# Editing a nanobody against an EthD domain

The surface this nanobody covers runs from a helix, along a long loop, to a strand of its target, an EthD domain-containing protein from Mycobacteriales. It mixes aromatic rings, methionines and prolines with charged side chains. Every structure and binding outcome here is a computer prediction, not a measurement.

Target: MARGMLIVESRPSSEDRRDEFDEWYVEVHMPEVLALDGFVSARRFRPLDGDGPYVSVYDMEGDDIGAIAKSMFAHARNGGFQMSDAMQFDPPPAMRVMELTTDLARAV

Starting nanobody: QVQLQESGGGLVQPGGSLRLSCAASGSLSLIFPEGWYRQPPGKQREWVATIVNERDPYYADSVKGRFAISRDNAKNTVYLQMNDLKPEDTAVYYCNAAGPGDNSWGQGTQVTVSS

Predicted complex (target, then binder):
């Protein structure tokens, strides 16, 4: 059983649509991703300093992390996600698929 | 790797139409979404349209109702139908395919709208 993540950087299409972007992302988009096989949890981060992108991290578990990611992209192409133009497409969202190699906890 | 090739640009009069094509080749299993961008003379590149799937297009306000983005999954080709063209639509048009890692960009095709 492999573990990995999908990391996504995204921005609101404009400042006055930030609340719409946040609401759609949290209430619609993240739950739809988590409903797919192999996606187990998600965290979303706002930039602390300046106008950088939001970052979403989706934790993945399964026999083949690459296959889980491919299934998600196929689901998107088949109309499985409710997308929103409150998300900026210039630049387009940036994505990475990563496999976990080390899981080290802080000693108490 | 994904490689993208635009075609269909040219010179057209105001009010005319053009259809741009973006043919994709290489590893397509991780591509999502695809889009069209343009760079007007002396300006920064700007977003035109994005397609998530065959029935889920999004457009910049300046082109809504005039441009239509579509995708032929069998040919791995994205199209931009541009109608009622205006001088301000003059630009180099680029297609883009988003996906894990770096986004893929085409070489561009010139569209010139001039009377």
């Amino acid at each position: 059983m492999a573990r990995g993540m999908l990391i996504v950087e995204s921005r609101p299409s404009s400042e006055d649509r930030r609340d719409e972007f946040d609401e759609w992302y949290v209430e619609v988009h993240m739950p739809e991703v988590l409903a797919l096989d192999g996606f187990v949890s998600a965290r979303r981060f706002r930039p602390l300093d300046g106008d950088g992108p939001y970052v979403s991290v989706y934790d993945m578990e399964g026999d083949d992390i690459g296959a889980i990611a491919k299934s998600m992209f196929a689901h998107a192409r088949n109309g499985g996600f409710q997308m929103s133009d409150a998300m900026q497409f210039d630049p387009p969202p940036a994505m990475r698929v990563m496999e976990l190699t080390t899981d080290l906890a802080r000693a108490v | 790797q994904v490689q993208l090739q635009e075609s269909g640009g040219g010179l057209v009069q105001p009010g005319g139409s053009l259809r741009l094509s973006c043919a994709a080749s290489g590893s397509l299993s991780l591509i999502f979404p695809e889009g069209w961008y343009r760079q007007p003379p002396g300006k920064q590149r700007e977003w035109v349209a994005t397609i998530v799937n065959e029935r889920d297009p999004y457009y910049a306000d300046s082109v809504k109702g005039r441009f239509a983005i579509s995708r032929d999954n069998a040919k791995n080709t994205v199209y931009l139908q541009m109608n009622d063209l205006k001088p301000e639509d003059t630009a180099v048009y680029y297609c883009n395919a988003a996906g894990p890692g770096d986004n893929s960009w085409g070489q561009g095709t010139q569209v010139t709208v001039s009377s």

Numbering is sequential along each chain and follows no antibody scheme. Edits are always to the binder, and each design is compared with the working design, the best up to that point.

## Tyr58Arg and Gly99Ile

Problem: Tyr58 in CDR2 lies against target Met83, Ser84, Asp85 and Phe89 and hydrogen-bonds to the Met83 backbone. Gly99 in CDR3 grazes target Met95. What do arginine and isoleucine do here?

Solution: The design scores below the starting nanobody and has no reliable pose. Losing the ring or crowding position 99 could each be responsible.

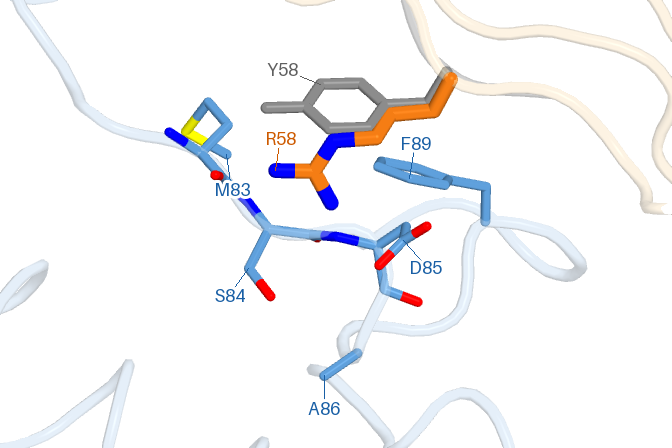
Tyr58Arg, laid onto the earlier pose, near target Met83, Asp85 and Phe89, with the old side chain gray, the new one orange and target residues blue. The close-ups each come from a single predicted structure, whose polar contacts are dashed; the discussion ignores those that don't recur across predictions.

## Gly99Phe

Problem: What if Gly99, at the edge of target Met95, alone becomes phenylalanine?

Solution: The predicted effect is strongly negative, and the binder cannot be placed with confidence. There is probably too little room for a large ring.

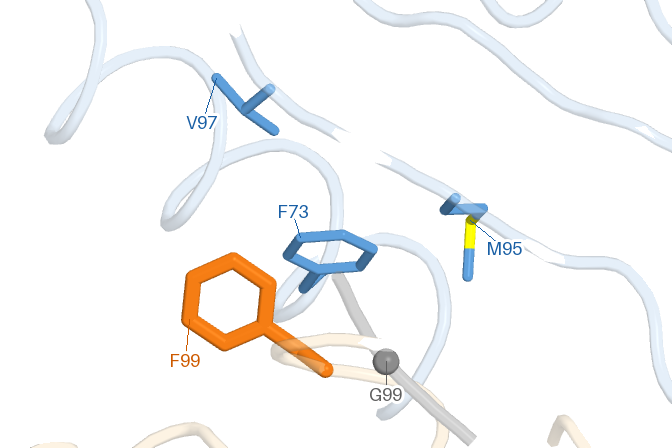
Gly99Phe beside target Phe73, Met95 and Val97.

## Tyr58Leu

Problem: Can leucine replace Tyr58 against target Met83, Ser84, Asp85 and Phe89?

Solution: This scores below the working design. Leucine keeps Ser84 and Phe89 but loses Asp85 and Met83, hydrogen bond included, while binder Val52 gains target Ala76. A branched chain may fit this loop less well than a flat ring.

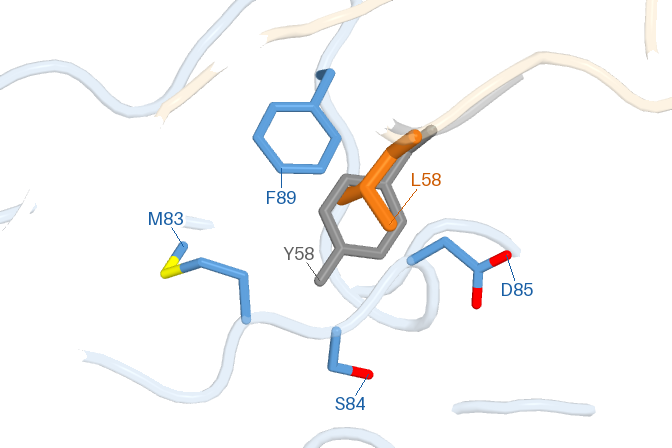
Tyr58Leu with target Met83, Ser84, Asp85 and Phe89.

## Leu30Phe and Tyr58Phe

Problem: Leu30 in CDR1 rests on Lys70 and Phe73 of the target helix, and Tyr58 on the loop. What if both become phenylalanine?

Solution: The predicted effect is positive, and both edits enter the working design. Phe30 adds target Ala69 to its contacts, and binder Pro100 gains target Arg96. Phe58 keeps the tyrosine's packing without its hydrogen bond, suggesting that the ring matters more than the hydroxyl. Neither edit can be credited separately.

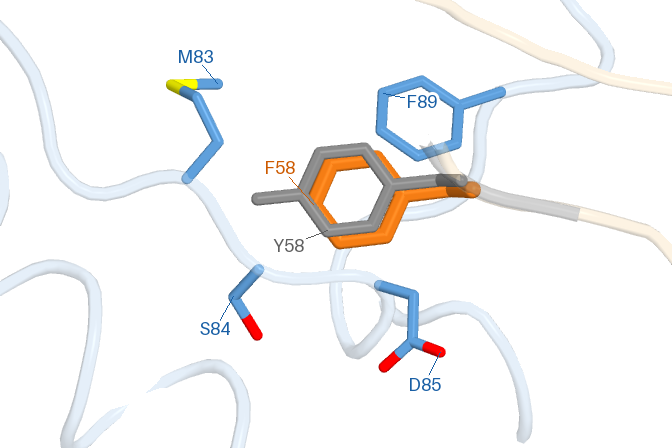
Tyr58Phe with target Met83, Ser84, Asp85 and Phe89.

## Ala98Arg and Gly99Thr

Problem: In CDR3, Ala98 skims target Pro92, Pro93 and Met95, and Gly99 skims Met95. How do arginine and threonine fare?

Solution: The design scores level with the working design and is set aside. Arg98 leans on Pro92, Thr99 finds no lasting partner, and binder Arg71 hydrogen-bonds to the backbone of target Arg77. The added contacts bring no net gain.

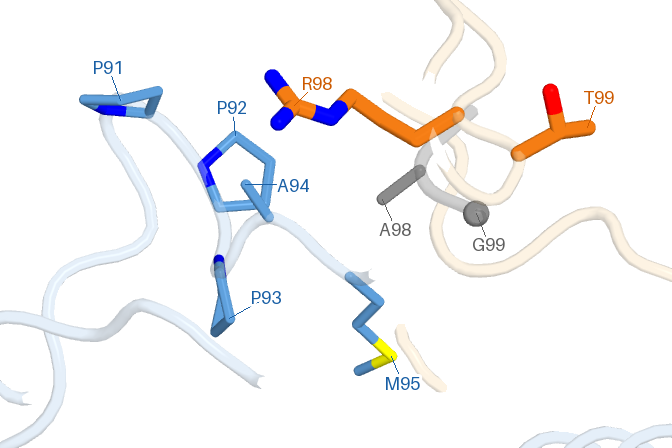
Ala98Arg and Gly99Thr along target Pro92, Pro93 and Met95.

## Ile31Leu and Val52Arg

Problem: Ile31 in CDR1 lightly touches target Arg77, and Val52 in CDR2 sits against target Met83. What follows from leucine and arginine, respectively?

Solution: The pair scores far below the working design, with no dependable pose. A long, charged arginine in a hydrophobic spot is the likelier cause, though it is not tested alone.

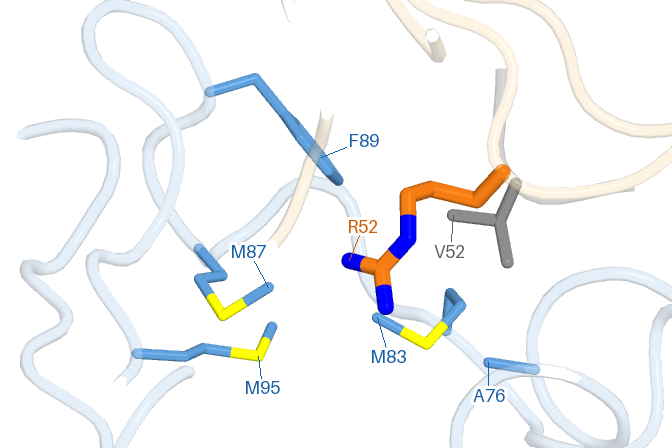
Val52Arg among target Ala76, Met83, Phe89 and Met95.

## Phe32Leu and Gly99Asn

Problem: Phe32 in CDR1 contacts target Phe73, Ala76 and Met83, while Gly99 brushes Met95. What changes with leucine at 32 and asparagine at 99?

Solution: The predicted effect is neutral, so neither stays. Leu32 trades Met83 for Arg77, and Asn99 remains marginal. Binder Val52 gains target Ala76 as binder Tyr37 loses target Pro92, so the shifts may cancel.

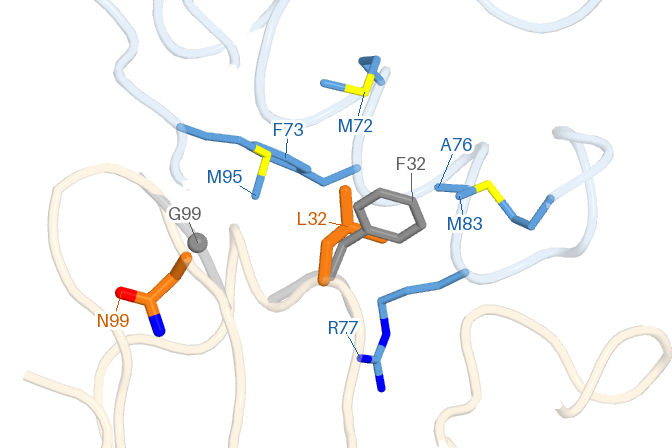
Phe32Leu and Gly99Asn near target Phe73, Ala76, Arg77, Met83 and Met95.

## Phe58Leu and Asp102Glu

Problem: Phe58 covers target Met83, Ser84, Asp85 and Phe89, and Asp102 in CDR3 just reaches target Arg96. What do leucine and the longer glutamate offer?

Solution: The predicted effect is negative. Leu58 keeps those partners, but Glu102 has no stable contact. Binder Val52 gains target Ala76 and binder Lys64 pairs with target Asp85, while binder Tyr37 loses target Pro92 and binder Asn73 loses a hydrogen bond to target Arg77. As before, leucine may fit less closely than a ring, even when touching the same residues.

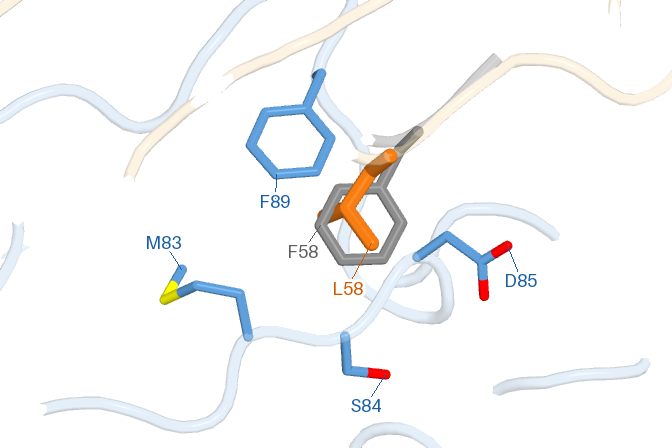
Phe58Leu with target Met83, Ser84, Asp85 and Phe89.

## Asn53Arg and Phe58Trp

Problem: Asn53 in CDR2 meets target Gly79, and Phe58 lies farther along the same target loop. What happens with arginine at 53 and tryptophan at 58?

Solution: The design scores far below the working design, and its pose is uncertain. Either side chain could be too large, and arginine also brings positive charge near target Arg77.

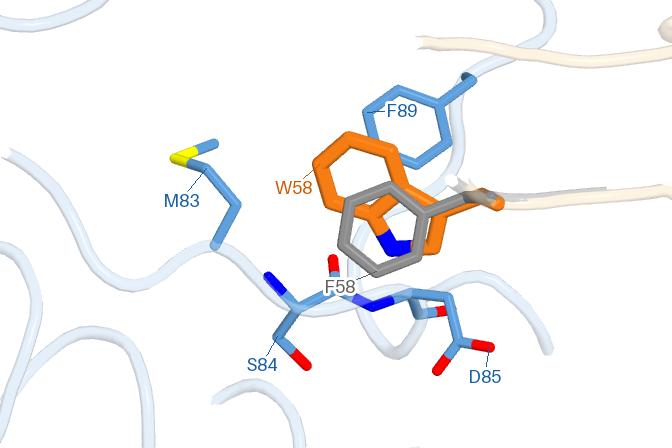
Phe58Trp, laid onto the earlier pose, with target Met83, Ser84, Asp85 and Phe89.

## Ser29Trp and Gly99Leu

Problem: Ser29 in CDR1 touches target Lys70, and Gly99 borders target Met95. How does the interface respond to tryptophan and leucine?

Solution: These score below the working design. Trp29 leaves Lys70 for target Gly66, and Leu99 only grazes Met95. Binder Phe32 loses target Ala76, and binder Glu34 loses its salt bridge to target Arg77, though binder Arg71 also moves away from that like charge. The added bulk may shift the binder against the helix.

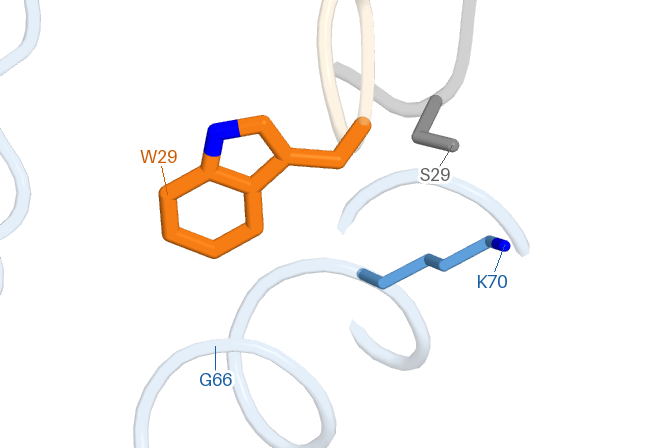
Ser29Trp near target Gly66 and Lys70.

## Pro100Ala

Problem: Pro100 in CDR3 nestles against target Phe73, Arg96 and Val97. Will alanine serve?

Solution: The predicted effect is negative. Ala100 only skims those residues and Met95, and binder Asn73 loses its hydrogen bond to target Arg77. Proline probably both fills this spot and stiffens CDR3.

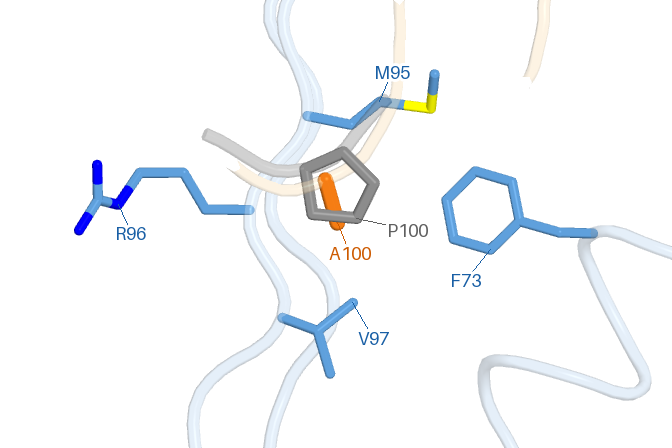
Pro100Ala with target Phe73, Met95, Arg96 and Val97.

## Thr50Tyr and Phe58Ser

Problem: Thr50 and Phe58 in CDR2 both touch target Phe89. What if 50 gains a ring as tyrosine while 58 becomes serine?

Solution: The result scores far below the working design, without a trustworthy pose. Serine presumably leaves the target loop uncovered, and tyrosine may crowd Phe89.

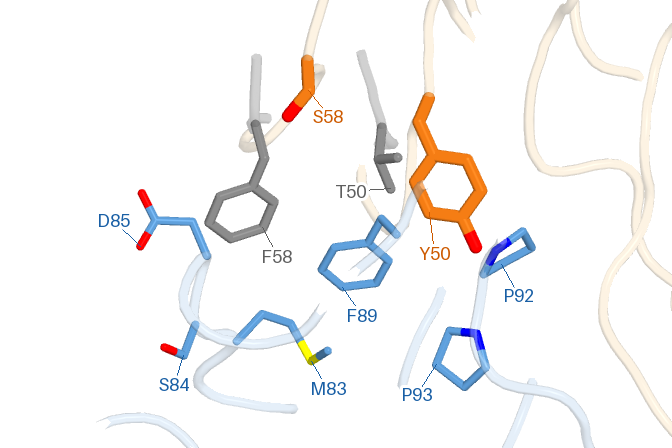
Thr50Tyr and Phe58Ser near target Met83, Asp85, Phe89 and Pro92.

## Asp56Asn and Gly99Ser

Problem: Asp56 in CDR2 grazes target Phe81 and Met83, as Gly99 does Met95. What comes of asparagine and serine?

Solution: The design scores above the working design, and both edits are carried forward. The contacts are unchanged and do not explain the gain. Removing a charge beside hydrophobic residues might help, but neither edit is tested alone.

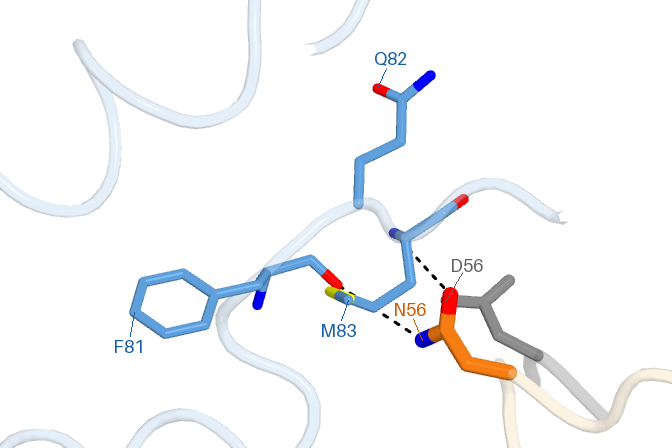
Asp56Asn beside target Phe81, Gln82 and Met83.

## Asn53Arg and Ser99Asn

Problem: Asn53 now lies against target Arg77 and Gly79, and Ser99 brushes Met95. What do arginine at 53 and asparagine at 99 do?

Solution: The predicted effect is strongly negative, and no convincing pose emerges. Asn99 was tolerated earlier, whereas both designs with Arg53 fall far. Suspicion rests on the arginine, perhaps crowded or repelled by Arg77.

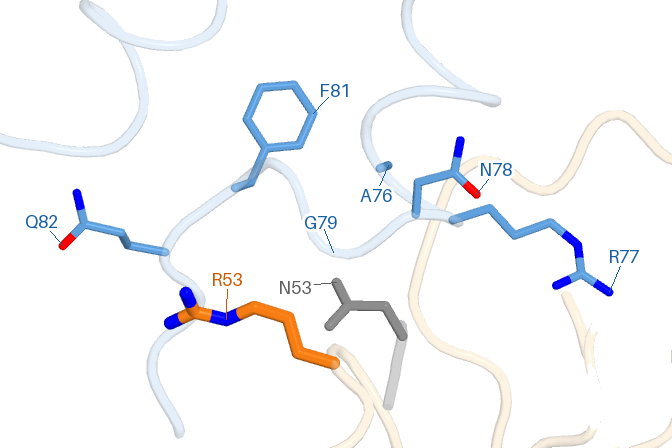
Asn53Arg near target Arg77, Asn78 and Gly79.

## Ser29Asp

Problem: Ser29 rests against target Lys70. What does aspartate change?

Solution: It scores above the working design and is kept. Asp29 retains the contact and adds a salt bridge to Lys70, so charge pairing is the likely reason. Elsewhere, binder Arg45 gains a salt bridge to target Asp90.

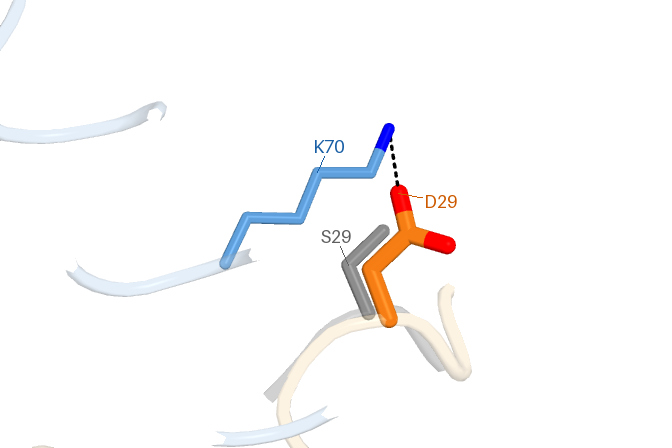
Ser29Asp beside target Lys70.

## Asn53Asp and Ser99Gly

Problem: Asn53 touches target Gly79, and Ser99 skims Met95. What happens with aspartate at 53 and a return to glycine at 99?

Solution: The predicted effect is neutral, and the working design stands. Asp53 adds a hydrogen bond to the Gly79 backbone, Gly99 grazes target Phe73 and Met95, and binder Pro100 loses target Arg96. Gain and loss may balance.

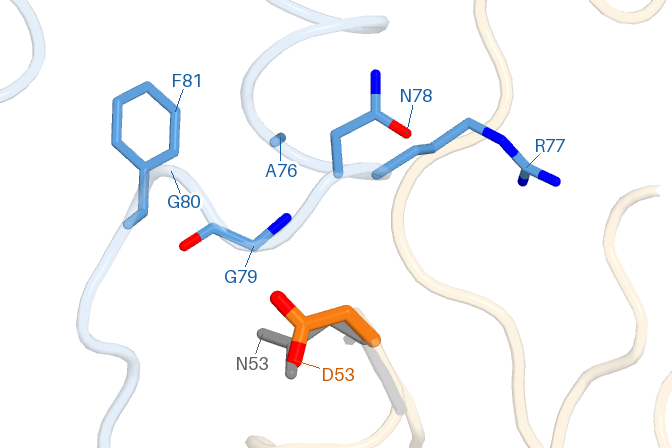
Asn53Asp near target Arg77, Asn78 and Gly79.

## What this target wants

The best design carries Ser29Asp, Leu30Phe, Asp56Asn, Tyr58Phe and Gly99Ser. It scores far above the start, with a confidently predicted interface.

Final nanobody: QVQLQESGGGLVQPGGSLRLSCAASGSLDFIFPEGWYRQPPGKQREWVATIVNERNPFYADSVKGRFAISRDNAKNTVYLQMNDLKPEDTAVYYCNAASPGDNSWGQGTQVTVSS

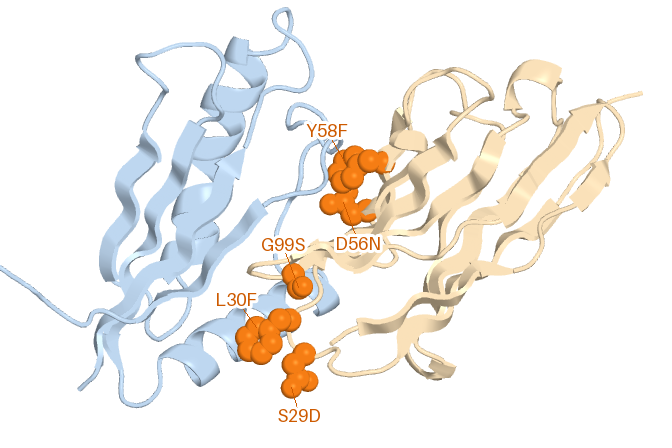
The final complex, with the target pale blue, the binder pale orange and side chains that differ from the start as orange spheres.

Against the target helix, the predictions favor an acid at binder position 29 for Lys70 and hydrophobic side chains at 30 and 32 around Phe73. Binder Glu34 pairs with target Arg77.

Along the target loop, they favor a six-membered ring at 58, compact residues at 50 and 52, and asparagine or aspartate at 53. Neutral asparagine at 56 belongs to a favorable pair of edits. The framework contributes too: binder Tyr37, Arg45, Trp47 and Trp105 cover the target stretch from Phe89 to Pro92.

At the target strand, they favor a small residue at 99 and proline at 100, beside the backbone hydrogen bond from binder Gly101 to target Met95.

The clearest things to avoid are phenylalanine at 99, leucine at 58 and alanine at 100, each unfavorable alone. From paired edits only, the predictions also disfavor arginine at 52, 53 or 58, tryptophan at 29 or 58, tyrosine at 50 with serine at 58, and leucine or isoleucine at 99.